A glutamate near the end of the TadE-like protein chain offers its carboxylate from a loop, in a site made of two loops, a helix and a stretch of strand. This protein is the target, and the binder is an antibody Fv. Every structure and binding outcome here is computed, not measured.

Target: MVLFFLAALQLGFALHVRNMLIENAVEGARYGARADSTPQLGAARTRELITASLTESYARDVSASVVTEGDAQVVRITVRAPLPILGPFGPSQSLTVSGRAYEEAQ

Starting design: VH: QVQLVQSGAEVKKPGASVKVSCKAFGYTFTFHYMHWVRQAPGQGLEWVGWIKAGNGITNYAQKFQGRVTMTRDTSISTAYMELSRLRSDDTAVYYCARMGFRPNDDYIWGQGTMVTVSS VL: DIQMTQSPSSVSASVGDRVTIACRASESVGTFLNWYQQRPGKAPQLLIAAASYLQSGVPSRFSGSGSGTDFTLTINSLQPEDFATYYCQQTGFAQVTFGGGTKLEIK

Modelled complex:
């Protein structure tokens, strides 16, 4: 009973962290996609948001790229972060999430 | 391999315009920005501006606003910088450069194009 | 516009010396500060990105430090091939700025 409850709490916390990382990656992608901005500034924004809302350890691997989707240019912010596992269960794992935003035209 | 090849040296008179080209090889041109940097003889590096190769949006240094135009042709992976109303102090080597977005990205510079403005 | 002040403008040193070059930004650029080496007649070469990230193929005697407005490039145990001009570059804003350069001369 206690172990099942703790596993459920750990899963809920991991999903919450994943969602926060996605939201922060999307916001950084939007910032980097502005006409007066660059993808690297978007990644920096994501690192700031992750550090403010979680901890710096989730912000160590944040990268930016530009990709083409159809006729549009897209800024993509990718976050690779440690899986928030509490206790001795399982091997060390990581989350990879991304946020995307269309580059501002004109 | 990855490289930037620029057009040849130019000699111009004051008041003329010059257009320098920079052809990209070995990478997806539209995924990157192209920077233009100049260096007058015996002087330091001076940033002129950048163009987003994918959509053509530009950003110019204030000093060059109104005189510089950066364009690109994605079909031949080529960026252009045109500088108008040339003065003798525009004499410089003009570089194109692909600068990275991440600390571990490769930075690639063209060989430079000498533009000489003299009477 | 961000002003980048680089000092000294030139330095004369011997092989084996430790040399420190400073770069100051007029506004905080975070860690968005690059260091370049330029040998005469050549295009600039990136040595360090993000204030302290040493590029592949750059000797470990080069190091960078700093954040915000004050940055340093350090060359430990100067070698003859280090004779060049060094530039800092900020990329913490959409518009890019280079420092004025530091010419390193071998005594």
């Amino acid at each position: 009973m206690v172990l099942f409850f703790l596993a459920a709490l750990q899963l809920g916390f991991a999903l919450h962290v994943r969602n926060m990382l996605i939201e922060n990656a999307v916001e950084g992608a939007r910032y980097g996609a502005r006409a007066d901005s660059t993808p690297q500034l978007g990644a920096a924004r994501t690192r700031e948001l992750i550090t403010a809302s979680l901890t710096e350890s989730y912000a160590r691997d944040v990268s930016a790229s530009v990709v083409t989707e159809g006729d549009a240019q897209v800024v993509r912010i990718t976050v690779r972060a440690p899986l928030p596992i509490l206790g001795p269960f399982g091997p060390s794992q990581s989350l990879t999430v991304s946020g995307r935003a269309y580059e501002e035209a004109q | 391999q990855v490289q930037l090849v620029q057009s040849g040296a130019e000699v111009k008179k004051p008041g003329a315009s010059v257009k320098v080209s920079c052809k990209a090889f070995g990478y997806t041109f539209t995924f990157h920005y192209m920077h233009w940097v100049r260096q007058a003889p015996g002087q330091g590096l001076e940033w002129v501006g950048w163009i987003k190769a994918g959509n053509g949006i530009t950003n110019y240094a204030q000093k060059f606003q109104g005189r510089v135009t950066m364009t690109r042709d994605t079909s031949i992976s080529t960026a252009y910088m045109e500088l108008s109303r040339l003065r003798s102090d525009d004499t410089a080597v003009y570089y194109c450069a692909r600068m990275g977005f991440r600390p571990n990205d490769d930075y690639i510079w063209g060989q430079g194009t000498m533009v000489t403005v003299s009477s | 516009d961000i002003q980048m002040t680089q000092s000294p403008s030139s330095v004369s040193a011997s092989v084996g010396d430790r040399v420190t070059i400073a770069c100051r930004a007029s506004e905080s650029v975070g860690t968005f500060l690059n260091w370049y080496q330029q040998r005469p007649g050549k295009a600039p070469q990136l040595l360090i990105a993000a204030a302290s990230y040493l590029q592949s193929g750059v000797p470990s005697r080069f190091s960078g430090s700093g954040s915000g407005t004050d940055f340093t490039l350090t060359i430990n145990s100067l070698q003859p091939e280090d004779f060049a001009t060094y530039y800092c570059q900020q990329t913490g804003f959409a518009q890019v700025t280079f420092g004025g350069g530091t010419k390193l001369e071998i005594k």

Numbering is sequential along each chain and follows no antibody scheme. At the start, heavy-chain Y33 hydrogen-bonds to that glutamate, target E103. CDR-H2 meets the target's loops, heavy-chain F31, F101 and R102 lie along the strand from target S63 to T68, and the light chain faces the helix around target Q40.

Relative to the starting design, heavy-chain W50N with light-chain T91N/F93L probably binds far worse. Before the edits, heavy-chain W50 rests against target T38, light-chain T91 hydrogen-bonds to target Q40, and light-chain F93 grazes target L41. The mutant has no reliable bound structure, and the loss cannot be assigned to any one edit.

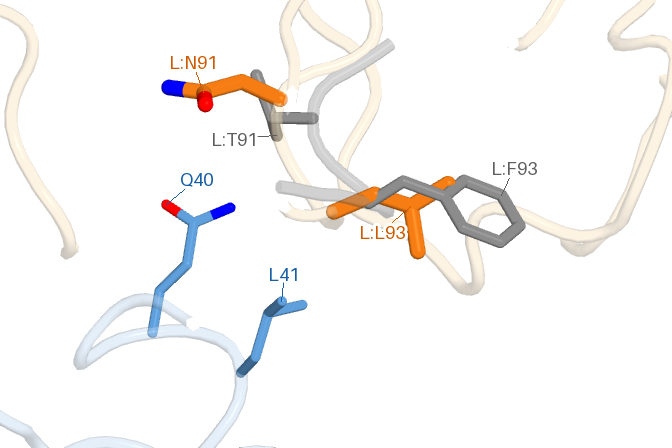
Light-chain T91N/F93L is overlaid on the earlier pose near target Q40 and L41, with old side chains in gray, new ones in orange and target residues in blue. Each close-up shows one of several predicted models, with close polar atoms joined by dashes; only those that persist from model to model count as bonds in the text.

In terms of predicted binding, heavy-chain Y33M is a large step backward from the running best. The tyrosine lies against target T38 and P39 while bonding to E103. Methionine has neither the ring nor the hydroxyl, a plausible reason for the loss, though the mutant's own placement is uncertain.

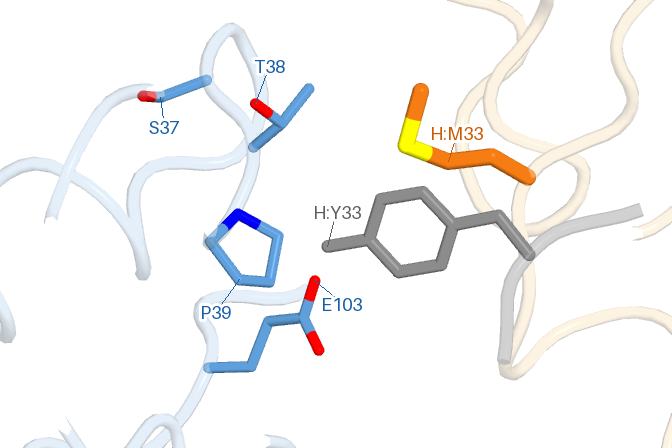
Heavy-chain Y33M is shown with target S37, T38, P39 and E103.

The light-chain T91I substitution sharply reduces predicted affinity for the target. Isoleucine keeps threonine's branched shape but has no side-chain group that can hydrogen-bond to target Q40. No dependable complex emerges, so the need for a polar partner here is an inference.

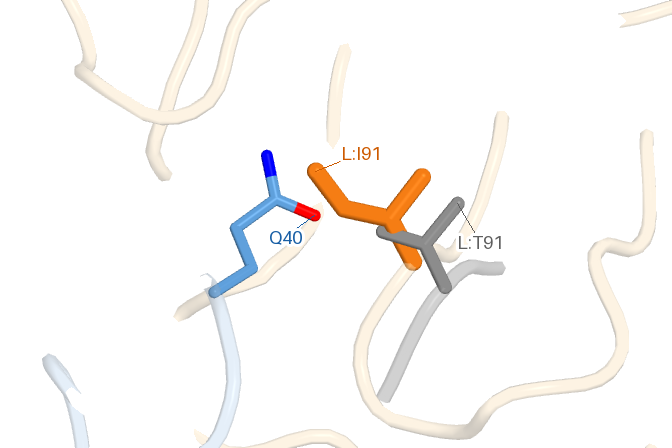
Light-chain T91I is shown beside target Q40.

Under heavy-chain F31T/W50L, the computed affinity of this binder moves upward. The phenylalanine's packing across target V66, V67 and T68 gives way to a hydrogen bond between the backbones of heavy-chain T31 and target V66. Heavy-chain L50 loses the tryptophan's contact with target T38 and makes no lasting one of its own. Shedding aromatic bulk may let the binder settle against the strand, but neither edit is tested alone. Both carry forward in the new running best.

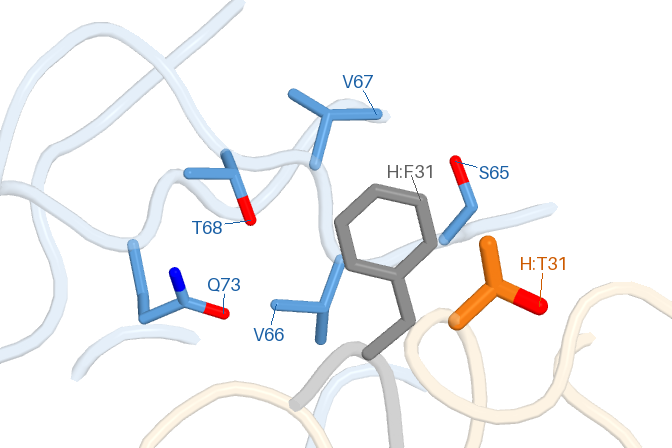
Heavy-chain F31T is shown along target S65 to T68, with Q73.

Relative to the running best, heavy-chain F101Y probably binds much worse. This CDR-H3 phenylalanine sits against target P39 and A64, and its backbone hydrogen-bonds to that of A64. Tyrosine adds only a hydroxyl, which may find neither room nor a partner on this nonpolar patch. The mutant cannot be placed well enough to check.

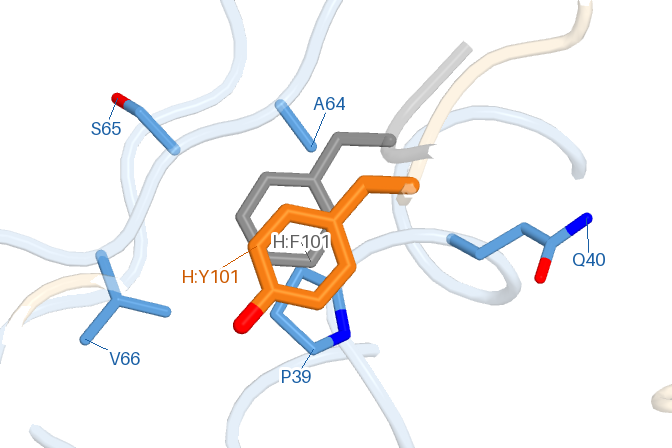
Heavy-chain F101Y is shown among target P39, Q40, A64, S65 and V66.

For modelled binding, heavy-chain Y33W is a long step back from the running best. Tryptophan remains aromatic, but its larger ring and differently placed donor may be unable to match the tyrosine's fit on target T38 and P39 and its bond to E103. The new contacts cannot be read with confidence.

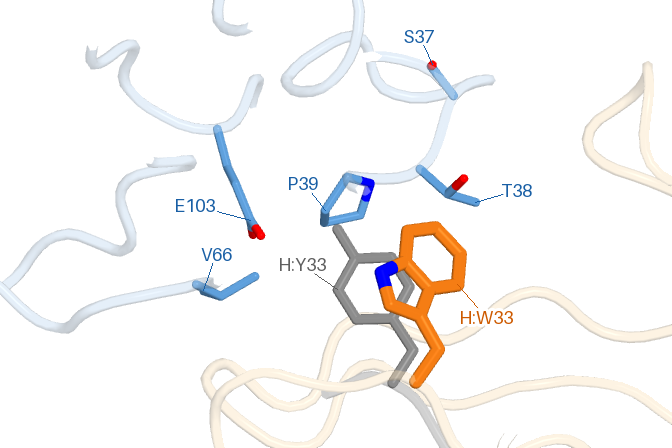
Heavy-chain Y33W is overlaid on the earlier pose near target T38, P39, V66 and E103.

The heavy-chain T31Q substitution enhances predicted affinity for the target. Where threonine makes a backbone bond with target V66, glutamine lies along V66 and V67 and hydrogen-bonds to T68. Its methylenes and amide tip seem well matched to a strand where valines precede a threonine. Heavy-chain R102 also gains contact with target A64. This mutant becomes the running best.

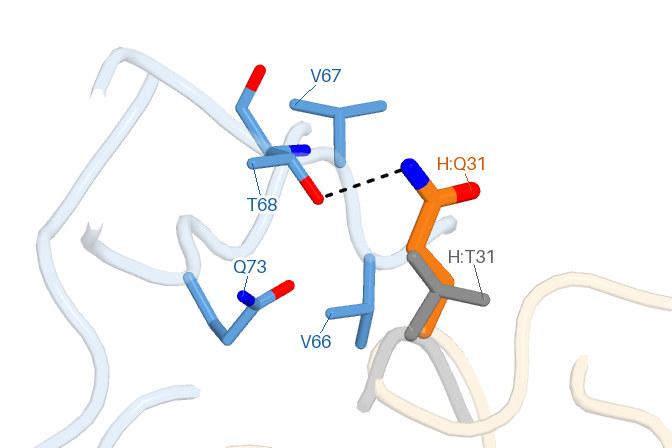
Heavy-chain T31Q is shown with target V66, V67, T68 and Q73, the old binder overlaid on the new pose.

Under heavy-chain Y33I with light-chain F32E, expected affinity moves steeply downward. The isoleucine still meets target T38 and P39 but gives up V66 and E103, including the hydrogen bond. Light-chain E32 keeps contact with target A44 and trades packing against Q40 for a salt bridge to R47. Heavy-chain K52 gains contact with target T38 and a salt bridge to E103. Meanwhile, heavy-chain Q31 and N55 lose their bonds to target T68 and E104, and heavy-chain F101 leaves target V66. The new charge pairs apparently do not repay these scattered losses.

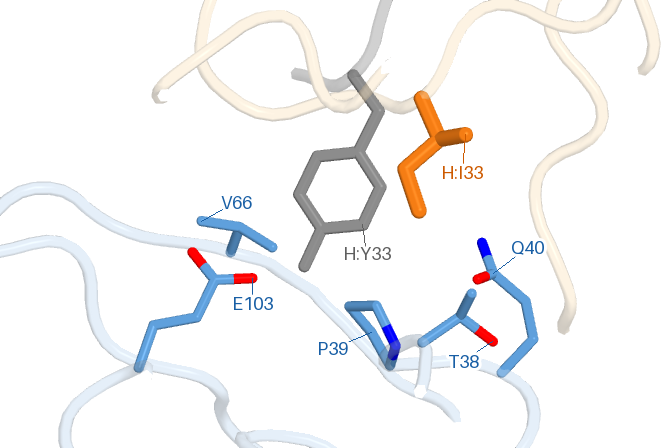
Heavy-chain Y33I is shown with target T38, P39, Q40, V66 and E103.

Relative to the running best, heavy-chain G54Q probably binds far worse. This CDR-H2 glycine only brushes target Q73, and the mutant has no trustworthy pose, so contacts do not explain the result. The loop may need glycine's small size or backbone freedom.

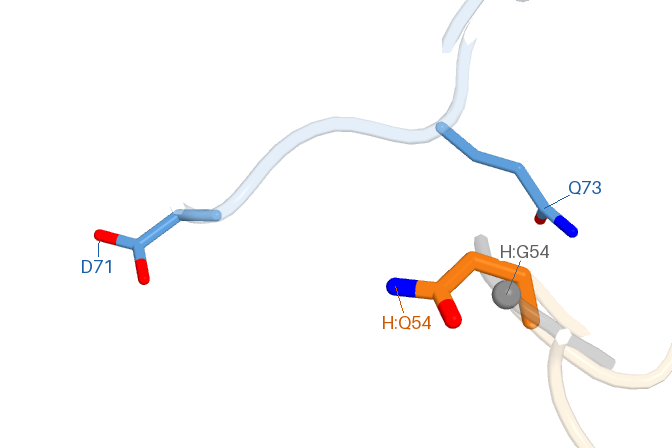
Heavy-chain G54Q is shown near target D71 and Q73.

In terms of predicted binding, heavy-chain Y33R/K52N is a major step backward from the running best. The lysine hydrogen-bonds to the target backbone at R34, A35 and S37, which the shorter asparagine may not reach. Arginine could in principle pair with target E103, but it lacks the ring that tyrosine sets against T38, P39 and V66. With no credible complex, the two effects stay unresolved.

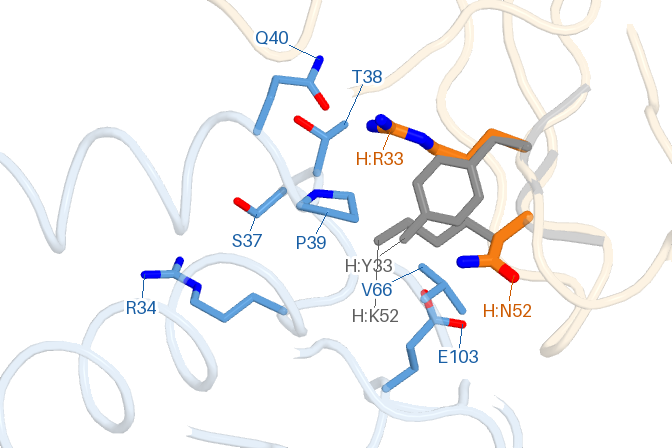
Heavy-chain Y33R/K52N is overlaid on the earlier pose near target R34, S37, T38, P39 and E103.

The light-chain F32L substitution enhances computed affinity for the target. The phenylalanine presses on target Q40 and A44, whereas leucine only skims Q40, L41 and A44. Light-chain T91 recovers the hydrogen bond to target Q40 seen in the starting design, so the smaller side chain may help by making room for that polar contact. The edit joins the running best.

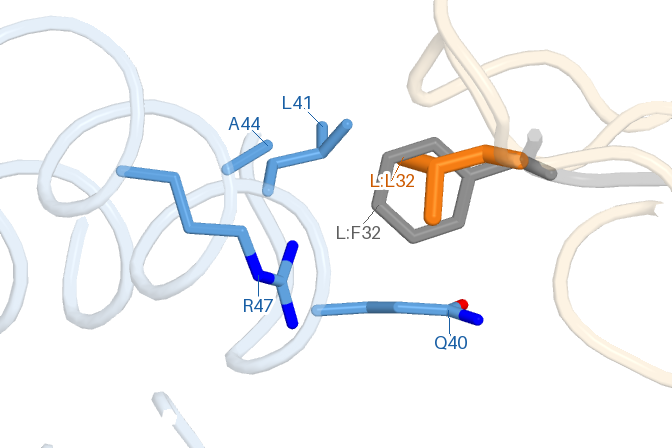
Light-chain F32L is shown with target Q40, L41, A44 and R47.

Under heavy-chain R102P with light-chain T91E, predicted affinity moves downward. Proline gives up the arginine's packing against target S63 and A64 and scarcely reaches Q40. Light-chain E91 keeps the hydrogen bond to target Q40 and adds packing there. Target Q40 also gains a bond to the heavy-chain G100 backbone and contact with heavy-chain F101, while heavy-chain I57 loses target Q106. The lost strand contact or a stiffer CDR-H3 may outweigh the gains, though this pair does not separate the edits.

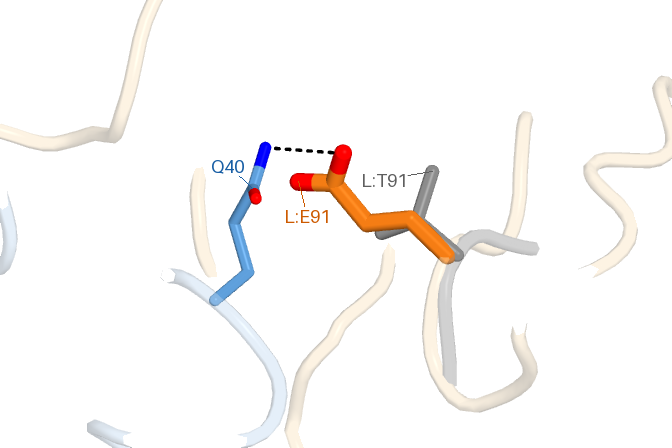
Light-chain T91E is shown beside target Q40.

Relative to the running best, heavy-chain G54E/R102K/Y107E probably binds much worse. The edits replace the glycine near target Q73, the arginine on target S63 and A64, and a tyrosine with no persistent target contact. The mutant's binding mode is unresolved. Losing the glycine is a reasonable suspect, given heavy-chain G54Q, but the other edits may contribute.

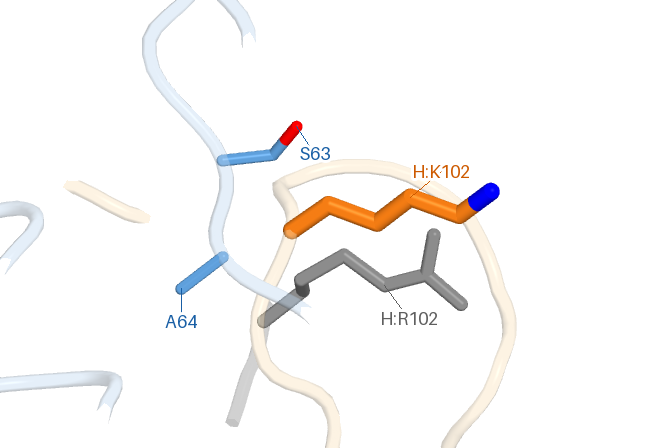
Heavy-chain R102K is shown with target S63 and A64.

In terms of modelled binding, heavy-chain T30Q/N55T with light-chain T91E is an improvement over the running best. Heavy-chain position 30 stays peripheral, its faint contact with target V66, T68 and Q73 narrowing to Q73. Heavy-chain T55 exchanges the asparagine's bond to the target E104 backbone for packing against E103 and A105. Light-chain E91 again both bonds to and rests against target Q40. The added packing may explain the gain, with no single edit isolated, and the result points suspicion in the earlier T91E mutant toward the proline. All three edits carry forward.

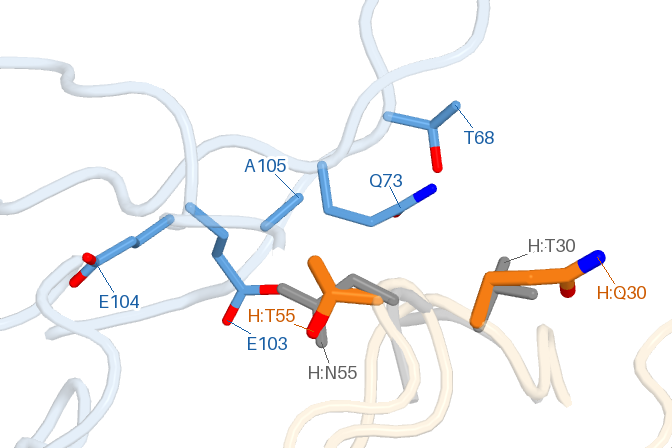
Heavy-chain T30Q/N55T is shown with target T68, Q73, E103, E104 and A105.

The heavy-chain R102T substitution is roughly neutral with respect to predicted affinity. Threonine keeps the contact with target S63 and loses A64, which suggests that arginine's charge and length add little here. The running best stays as it is.

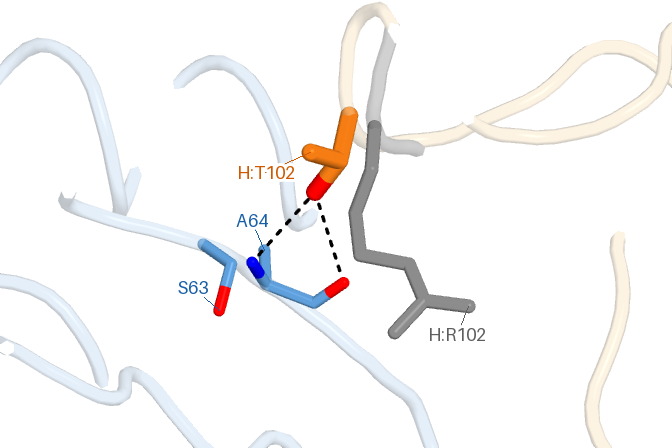
Heavy-chain R102T is shown with target S63 and A64.

The best design in the series carries heavy-chain T30Q/F31Q/W50L/N55T and light-chain F32L/T91E. It is predicted to bind far better than the start, and its interface is modelled with confidence.

Final design: VH: QVQLVQSGAEVKKPGASVKVSCKAFGYTFQQHYMHWVRQAPGQGLEWVGLIKAGTGITNYAQKFQGRVTMTRDTSISTAYMELSRLRSDDTAVYYCARMGFRPNDDYIWGQGTMVTVSS VL: DIQMTQSPSSVSASVGDRVTIACRASESVGTLLNWYQQRPGKAPQLLIAAASYLQSGVPSRFSGSGSGTDFTLTINSLQPEDFATYYCQQEGFAQVTFGGGTKLEIK

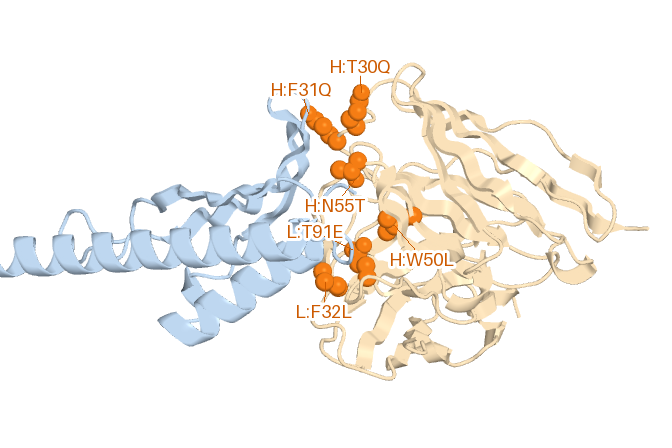
The whole final complex is shown with the target in pale blue, the binder in pale orange and side chains that differ from the start as orange spheres.

The predictions favor an interface centered on tyrosine at heavy-chain 33, covering target T38 and P39 and bonding to E103, and phenylalanine at heavy-chain 101, set against target P39 and A64 to V66. On the target's loops, the favored design uses the long donor of heavy-chain K52 for the backbone of target R34, A35 and S37. The branched heavy-chain T55 and I57 together pack against target A35, E103, A105 and Q106.

Along the strand, the predictions prefer glutamine at heavy-chain 31, touching target V66 and bonding to T68, while heavy-chain 102 accepts arginine or threonine. At the helix they favor a partner for target Q40 at light-chain 91, threonine or glutamate, with leucine rather than phenylalanine at light-chain 32.

They argue against replacing heavy-chain Y33 or G54, adding a hydroxyl to heavy-chain F101, putting isoleucine at light-chain 91 and, less certainly, putting proline at heavy-chain 102. More contact is not always favored: the large aromatics at heavy-chain 31 and 50 appear dispensable, and new salt bridges do not rescue predicted binding when the surrounding hydrogen bonds and packing are lost.